Biochemist: The target is a ParB/Sulfiredoxin domain-containing protein from Betaproteobacteria, possibly a single domain of it: MAKIIPDILKDHILPFDWDVRKVWELSADVIEVLTSEFVYLLKLPLWSSVSKQGLLFDICPMDVIHDPHASIYQAQRLQQTELRYPIEVLTVKGKRWVLDGVHRVAKSFTLNKSALFVRFHDESVIPSIKIG

The starting design is an 80-residue minibinder: PPFESFEEWLKRVLAYLEKELGLTPEEVKELAEILRAENEARDPRDDSFGSRGNERNRRRFTELQERIDELRYGFFPFSQ

In silico complex, binder last:
């Protein structure tokens, strides 16, 4: 099934796929960061629906927070999310991409958590986590 | 409202879908089985989307969404 990426996501999506299990194996300290630093992600259409043309990236996490029927799959993932795991963030040229944890950001926001636990990784890790 | 237990959430979602889409008891049961299987099989640490290392999760996501769409439109097919 093809992925259809809207222009609004162009600067928010990495040009490669990665293996999350390899990200978990990386060495990095856990740092506490304000939840507010990641809330902008909840307003981006990072989650997809299924259409006849393929996967559309047209669902904001905020939509699912307000209405779980906007995506039953994503609502189930949000329900199952465990906040004890840190957010995994890749820093490239001063910009941050979330490799793992958008549902943890969404759940933390819904529960009014002021802080998140994050692990920051620099671009040197890309060869060890990249797929393809 | 804040997040509830999986079973409490499931009851509310199924009741909503049954009413809004006119699902039969058989369709409600099938959807419940799909959602329970997904809940039981999920690695609670994995919160990535679109990663190729999560290909199984991507395929399950696509199949679940297509199944819900089939149930959703089975009573009200779109005219072209």
């Amino acid at each position: 099934m093809a992925k259809i990426i809207p222009d609004i996501l162009k600067d928010h999506i990495l040009p490669f796929d990665w293996d999350v299990r390899k990200v978990w194996e990386l060495s990095a300290d856990v740092i506490e960061v304000l939840t507010s630093e990641f809330v902008y992600l909840l307003k981006l259409p990072l989650w997809s629906s299924v259409s006849k043309q393929g996967l559309l990236f047209d669902i904001c996490p905020m939509d699912v927070i307000h209405d779980p029927h906007a995506s039953i799959y994503q609502a189930q993932r949000l329900q199952q999310t465990e906040l004890r795991y840190p957010i995994e963030v890749l820093t490239v040229k001063g910009k941050r991409w979330v490799l793992d944890g958008v549902h943890r950001v969404a759940k933390s926001f819904t529960l009014n958590k002021s802080a998140l636990f994050v692990r920051f990784h620099d671009e040197s890790v890309i060869p060890s986590i990249k797929i393809g | 409202p804040p997040f509830e237990s999986f079973e409490e959430w499931l009851k509310r979602v199924l009741a909503y879908l049954e009413k809004e889409l006119g699902l039969t008891p058989e369709e409600v049961k099938e959807l419940a089985e799909i959602l329970r299987a997904e809940n039981e099989a999920r690695d609670p640490r994995d919160d990535s989307f679109g990663s190729r290392g999560n290909e199984r999760n991507r395929r399950r996501f696509t199949e679940l969404q297509e199944r819900i769409d089939e149930l959703r439109y089975g009573f009200f097919p779109f005219s072209q």

What is the site like?

Structural biologist: It spans the target's helical stretch from H69 to Q80, strand residues such as S48 and L55, the D100 to R104 segment, and W24, Y85 and E88. All the structures and binding outcomes here are computed, not measured. Each variant is compared with the baseline, the best design so far. Initially that is the starting design, which has no reliable placement on the target.

Biochemist: Do D47G and F49Y improve binding, or are they a liability?

Structural biologist: They're a predicted liability, so the baseline stays. These loop changes remove a carboxylate and add a hydroxyl, but neither design docks convincingly, so contacts can't explain the result.

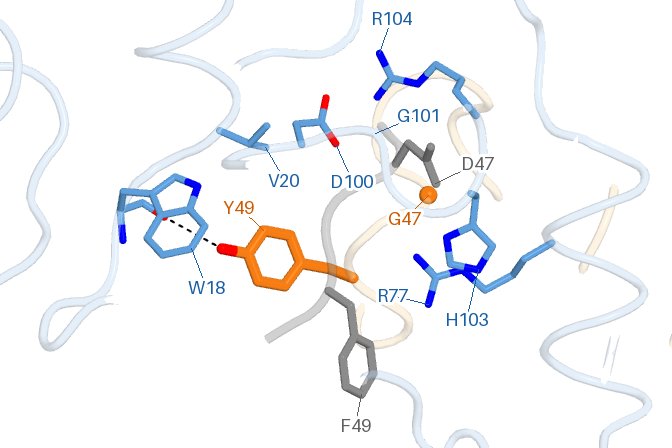
D47G and F49Y near target R77, D100 and R104, with old side chains gray, new ones orange and target residues blue. The close-ups each come from a single predicted structure, whose polar contacts are dashed; a bond that most other predictions lack is treated as absent in the text.

Biochemist: Do V13T and F49S leave affinity intact?

Structural biologist: Predicted affinity actually increases, making this the baseline. A defined pose appears, with T13 in binder helix 1 against target I72, while the binder's loop residue S49 finds no lasting partner. Both changes add polarity, and either could be responsible.

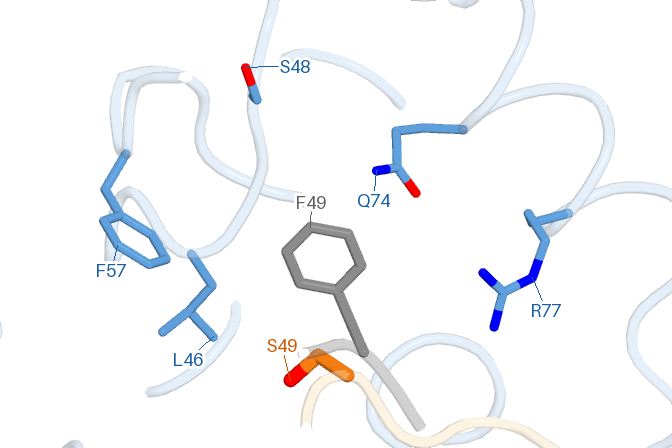
F49S with target L46, S48, Q74 and R77.

Biochemist: Summarise the binding consequence of S5N, R45N and F78Y.

Structural biologist: Greatly reduced binding is predicted, so these loop changes are dropped. In the baseline, binder S5 grazes target Q79 and binder F78 has no stable contact. Binder R45, however, lies against target W24 and Y85 and forms a salt bridge with target E88. Short, neutral asparagine probably can't replace it, which may explain why the pose becomes uncertain.

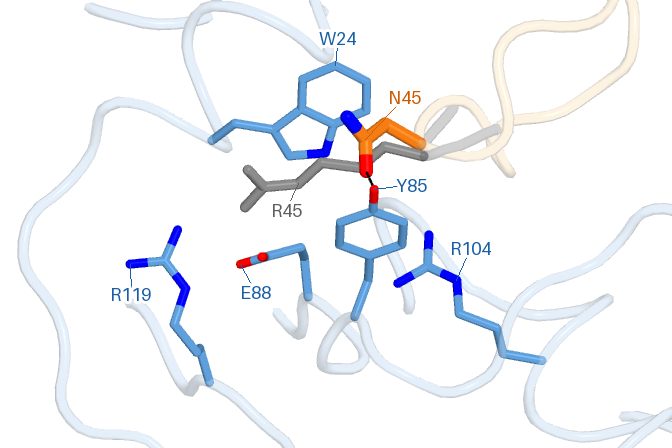
R45N with target W24, Y85 and E88.

Biochemist: Does P44L help or hurt?

Structural biologist: It's predicted to hurt and isn't kept. The binder's proline rests on target E82, whereas the leucine variant has no dependable pose. Proline restricts the backbone, so it may help shape this loop.

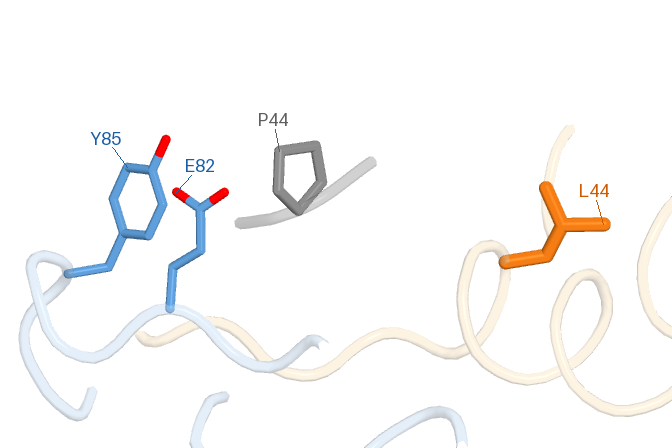
P44L laid onto the earlier design's pose, with target E82 and Y85.

Biochemist: Is affinity preserved with R42N and R45L?

Structural biologist: No, modelled affinity drops sharply, and the baseline stands. Binder loop residue R42 touches target Q80 and the like-charged R77. Removing its charge might ease repulsion, but the variant also gives up the arginine that pairs with target E88, and no clear pose survives.

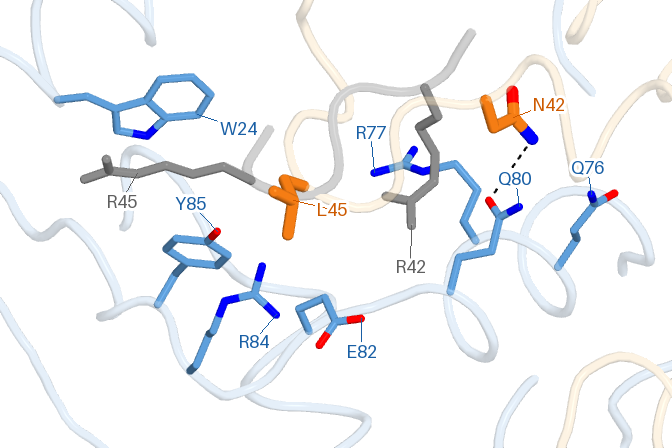
R42N and R45L with target W24, R77, Q80 and Y85.

Biochemist: What do R45I and F61Y do to binding?

Structural biologist: They greatly reduce it in the prediction, and both are discarded. The placement becomes unreliable. Isoleucine lacks the reach and charge of binder R45, while tyrosine adds a hydroxyl where F61, in binder helix 3, meets target L55 and Y73. Either could do harm.

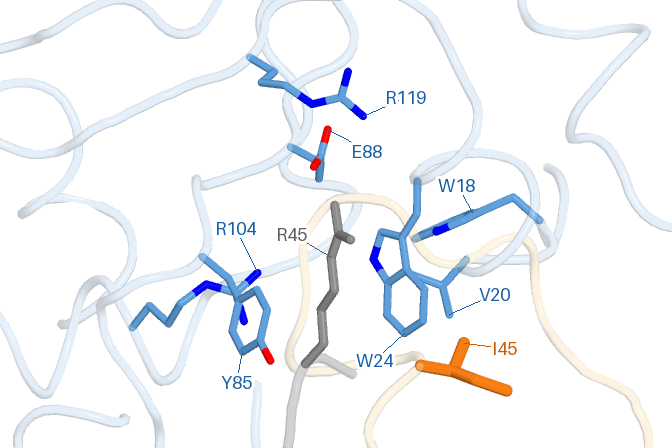
R45I laid onto the earlier design's pose, with target W24, Y85 and E88.

Biochemist: Are P2E and R58Q an improvement or a liability?

Structural biologist: A predicted improvement, and both carry forward. In binder helix 3, R58 has no regular partner, but Q58 settles against target L55, which may suit an uncharged neighbour. In the binder's opening loop, E2 only brushes target L111, where proline sits more closely. The two effects can't be separated.

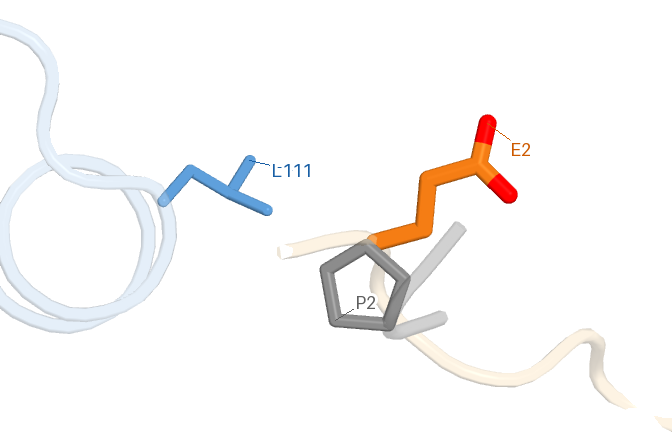
P2E with target L111.

Biochemist: Do L21V, I34L and E40K leave affinity intact?

Structural biologist: Computed affinity in fact rises greatly, giving a new baseline. Binder position 21 is in helix 1, with 34 and 40 in helix 2, and none consistently touches the target before or after. Yet the pose shifts: binder F6 gains target Q76 and Q79, binder L35 gains target I72, and binder F3 leaves target L78 and Q79. The effect is presumably indirect, perhaps through helix packing.

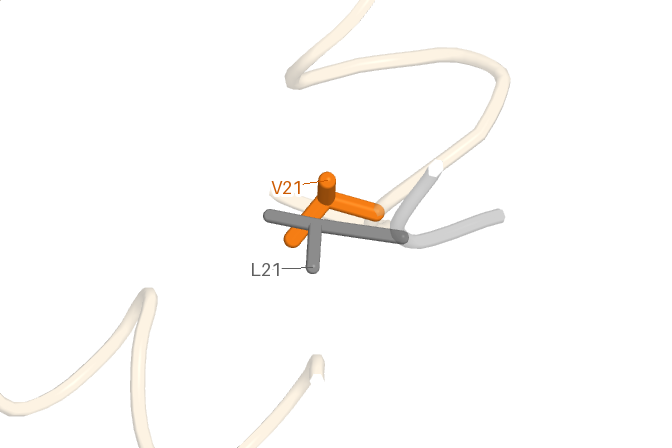
L21V, with the old binder laid onto the new pose and no target residue near enough to draw.

Biochemist: Sum up the effect of R45F with D47E.

Structural biologist: Much weaker predicted binding, so neither stays. In the binder's loop, F45 keeps target W24 but loses Y85. Binder D47 hydrogen-bonds to the target backbone from G101 to R104. The longer glutamate loses those bonds and sits near the target's negative D100, although it forms a salt bridge with target R104. Keeping the charge seems insufficient without the fit.

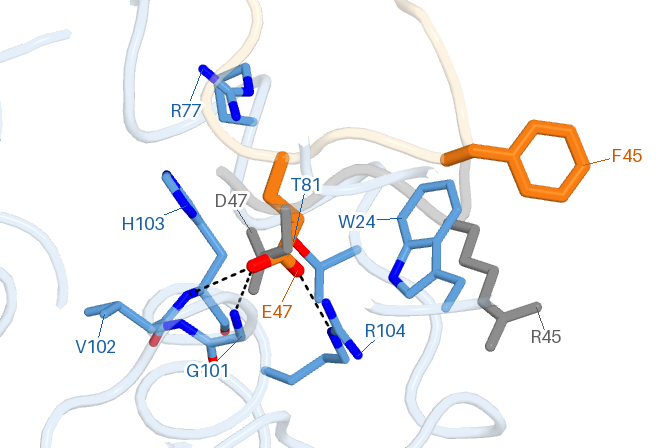
R45F and D47E with target W24, R77 and G101 to R104.

Biochemist: Do N39Q and F61N strengthen binding or weaken it?

Structural biologist: They're expected to weaken it greatly, and the baseline holds. N39, in binder helix 2, hydrogen-bonds to target Q80, and binder F61 lies against target S51 and Y73. The variant can't be placed with confidence. A longer amide may misalign the bonding, and asparagine can't supply an aromatic face.

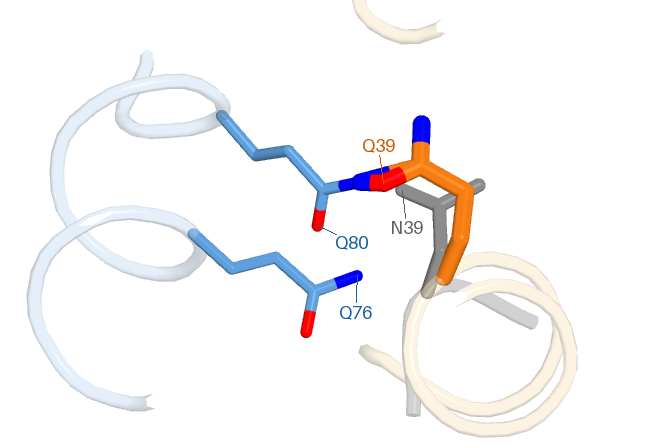
N39Q with target Q76 and Q80.

Biochemist: Is affinity unchanged by G50L?

Structural biologist: No, predicted affinity increases, and this becomes the baseline. The binder's loop glycine offers a backbone hydrogen bond to target Y73, whereas leucine nestles against target S48, L55 and Y73, plausibly burying more nonpolar surface. Elsewhere, binder E38 gains a hydrogen bond to target Y73 and binder R45 regains its salt bridge to target E88, though some other contacts lapse.

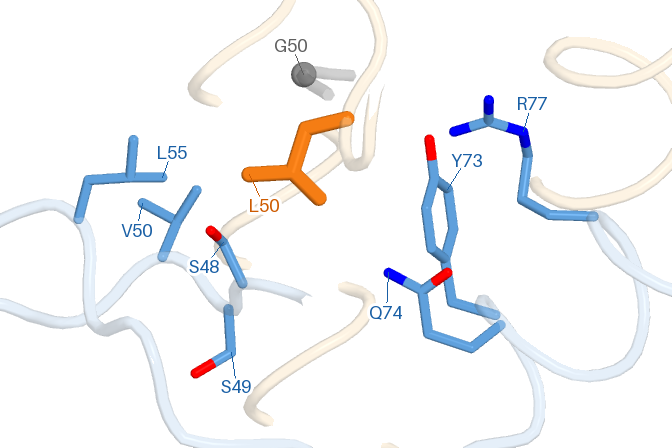
G50L with target S48, L55 and Y73.

Biochemist: What is the consequence of L35E and I68V?

Structural biologist: Sharply reduced binding in the prediction, so both are rejected. L35, in binder helix 2, covers target I72 and Q76, while I68, in binder helix 3, only skims target H69 and I72. The variant has no settled pose. A carboxylate beside a nonpolar isoleucine is the likelier cause, though it isn't isolated.

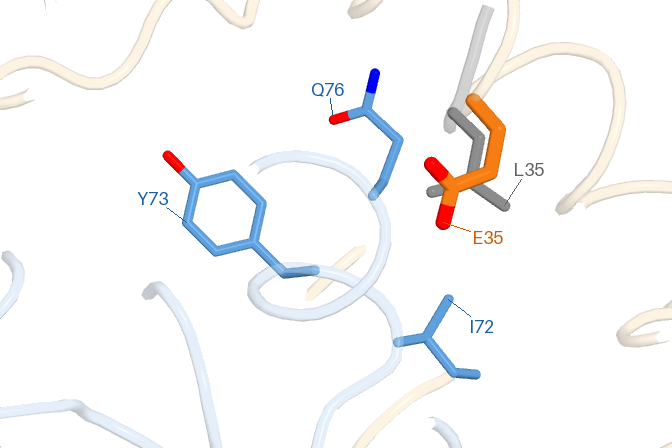
L35E with target I72, Y73 and Q76.

Biochemist: Are L35N and R59S a benefit or a liability?

Structural biologist: A predicted liability, leaving the baseline in place. Binder N35 retains target Q76 but loses I72, and shortening R59 in binder helix 3 gives up target V50. Binder S49 also loses contacts with target W47, S48 and Q74. Poorer nonpolar packing may contribute.

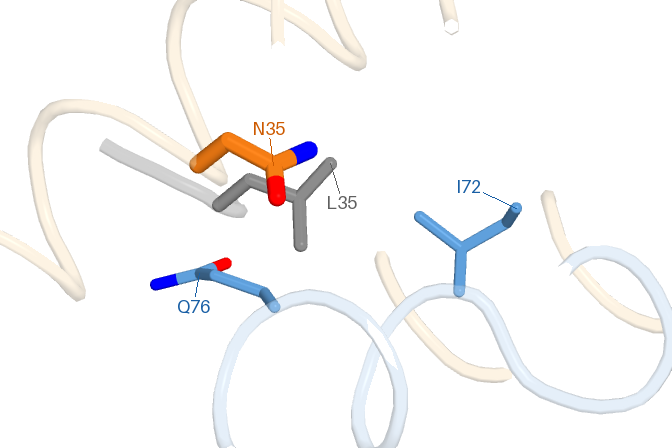
L35N with target I72 and Q76.

Biochemist: Does affinity hold with L35M and F61M?

Structural biologist: No, computed affinity drops, and neither is adopted. Binder M35 still meets target I72 and Q76, and binder M61 still meets target Y73, but hydrogen bonds elsewhere to target Y73, R77 and H103 disappear. Flexible methionines may position the binder less precisely.

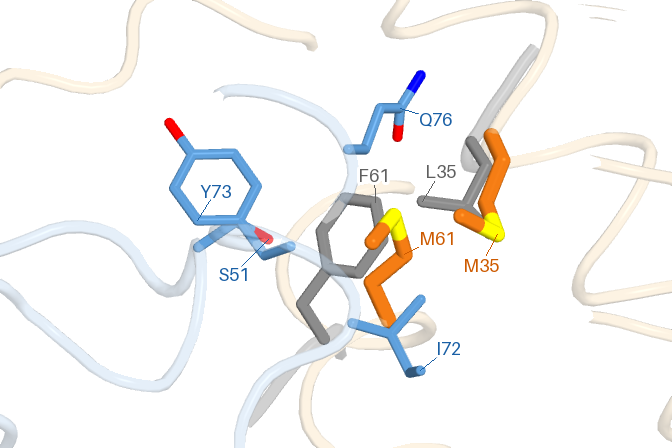
L35M and F61M with target S51, I72, Y73 and Q76.

Biochemist: Summarise what F6L does to binding.

Structural biologist: Predicted binding is greatly reduced, so phenylalanine stays. In binder helix 1, F6 leans on target Q76, and leucine touches both Q76 and Q80. The pose shifts, however, rearranging the contacts of binder D47. The local contacts don't explain so large a loss; the ring may help set the binder's orientation.

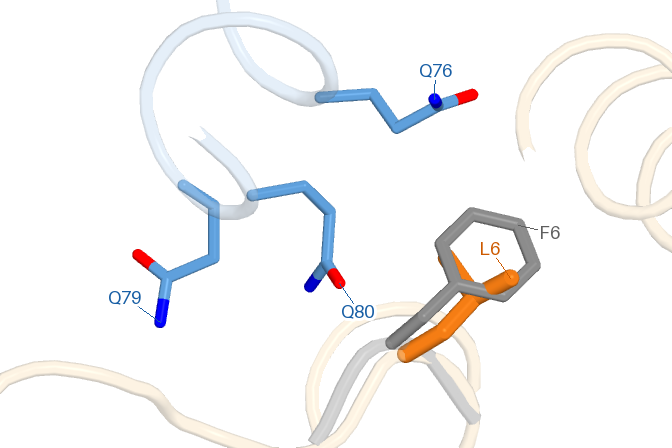
F6L with target Q76, Q79 and Q80.

Biochemist: Do D47H, Q58M and I68A improve binding or impair it?

Structural biologist: They're predicted to impair it severely and aren't kept. No trustworthy pose remains. Histidine is a bulky substitute for binder D47 against the backbone of target V102 to R104. Methionine lacks the amide of binder Q58, which hydrogen-bonds to target Y73, and alanine trims binder I68, a marginal contact. Any of these could contribute.

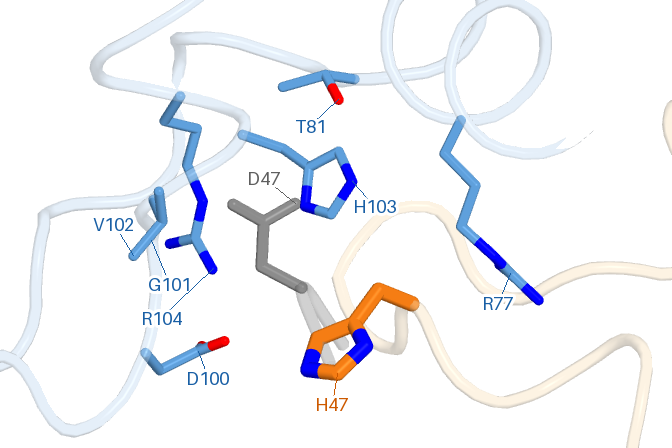
D47H with target R77 and D100 to R104.

Biochemist: Which design is best overall?

Structural biologist: The one carrying P2E, V13T, L21V, I34L, E40K, F49S, G50L and R58Q. Its predicted binding is far better than the starting design's, and its interface is confidently modelled: PEFESFEEWLKRTLAYLEKEVGLTPEEVKELAELLRAENKARDPRDDSSLSRGNERNQRRFTELQERIDELRYGFFPFSQ

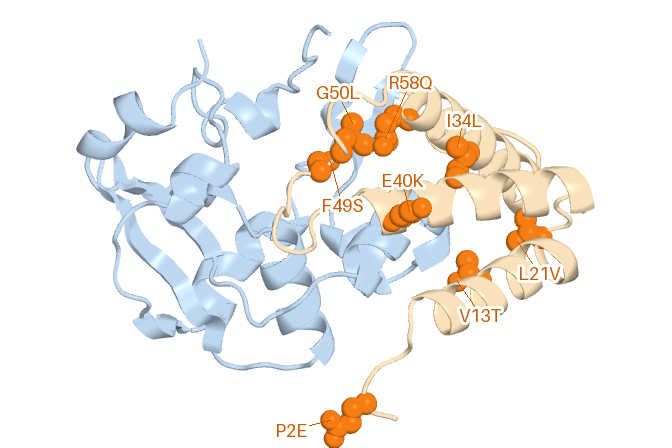
The whole final complex, with the target pale blue, the binder pale orange and side chains that differ from the start as orange spheres.

Biochemist: What does this target want from a binder?

Structural biologist: The predictions favor a closely fitted binder loop: arginine at 45 for target W24, Y85 and E88; a short carboxylate at 47 for the target backbone around H103; and leucine at 50 for target L55 and Y73. Serine at binder position 49 ends up hydrogen-bonding to target S48 and Q74.

On the binder's helices, they favor phenylalanine at 6 and 61 for target Q76 and Y73 respectively, leucine at 35 for target I72, and amides at 39 and 58 for target Q80 and Y73. Binder V21, L34 and K40 are worth keeping together, despite lying outside the interface.

They argue against replacing the binder's R45 or D47, putting leucine at 6 or 44, or making 35 or 61 polar or more flexible. Only positions 6, 44 and 50 are changed alone, so the other preferences are inferred from combined changes and modelled contacts.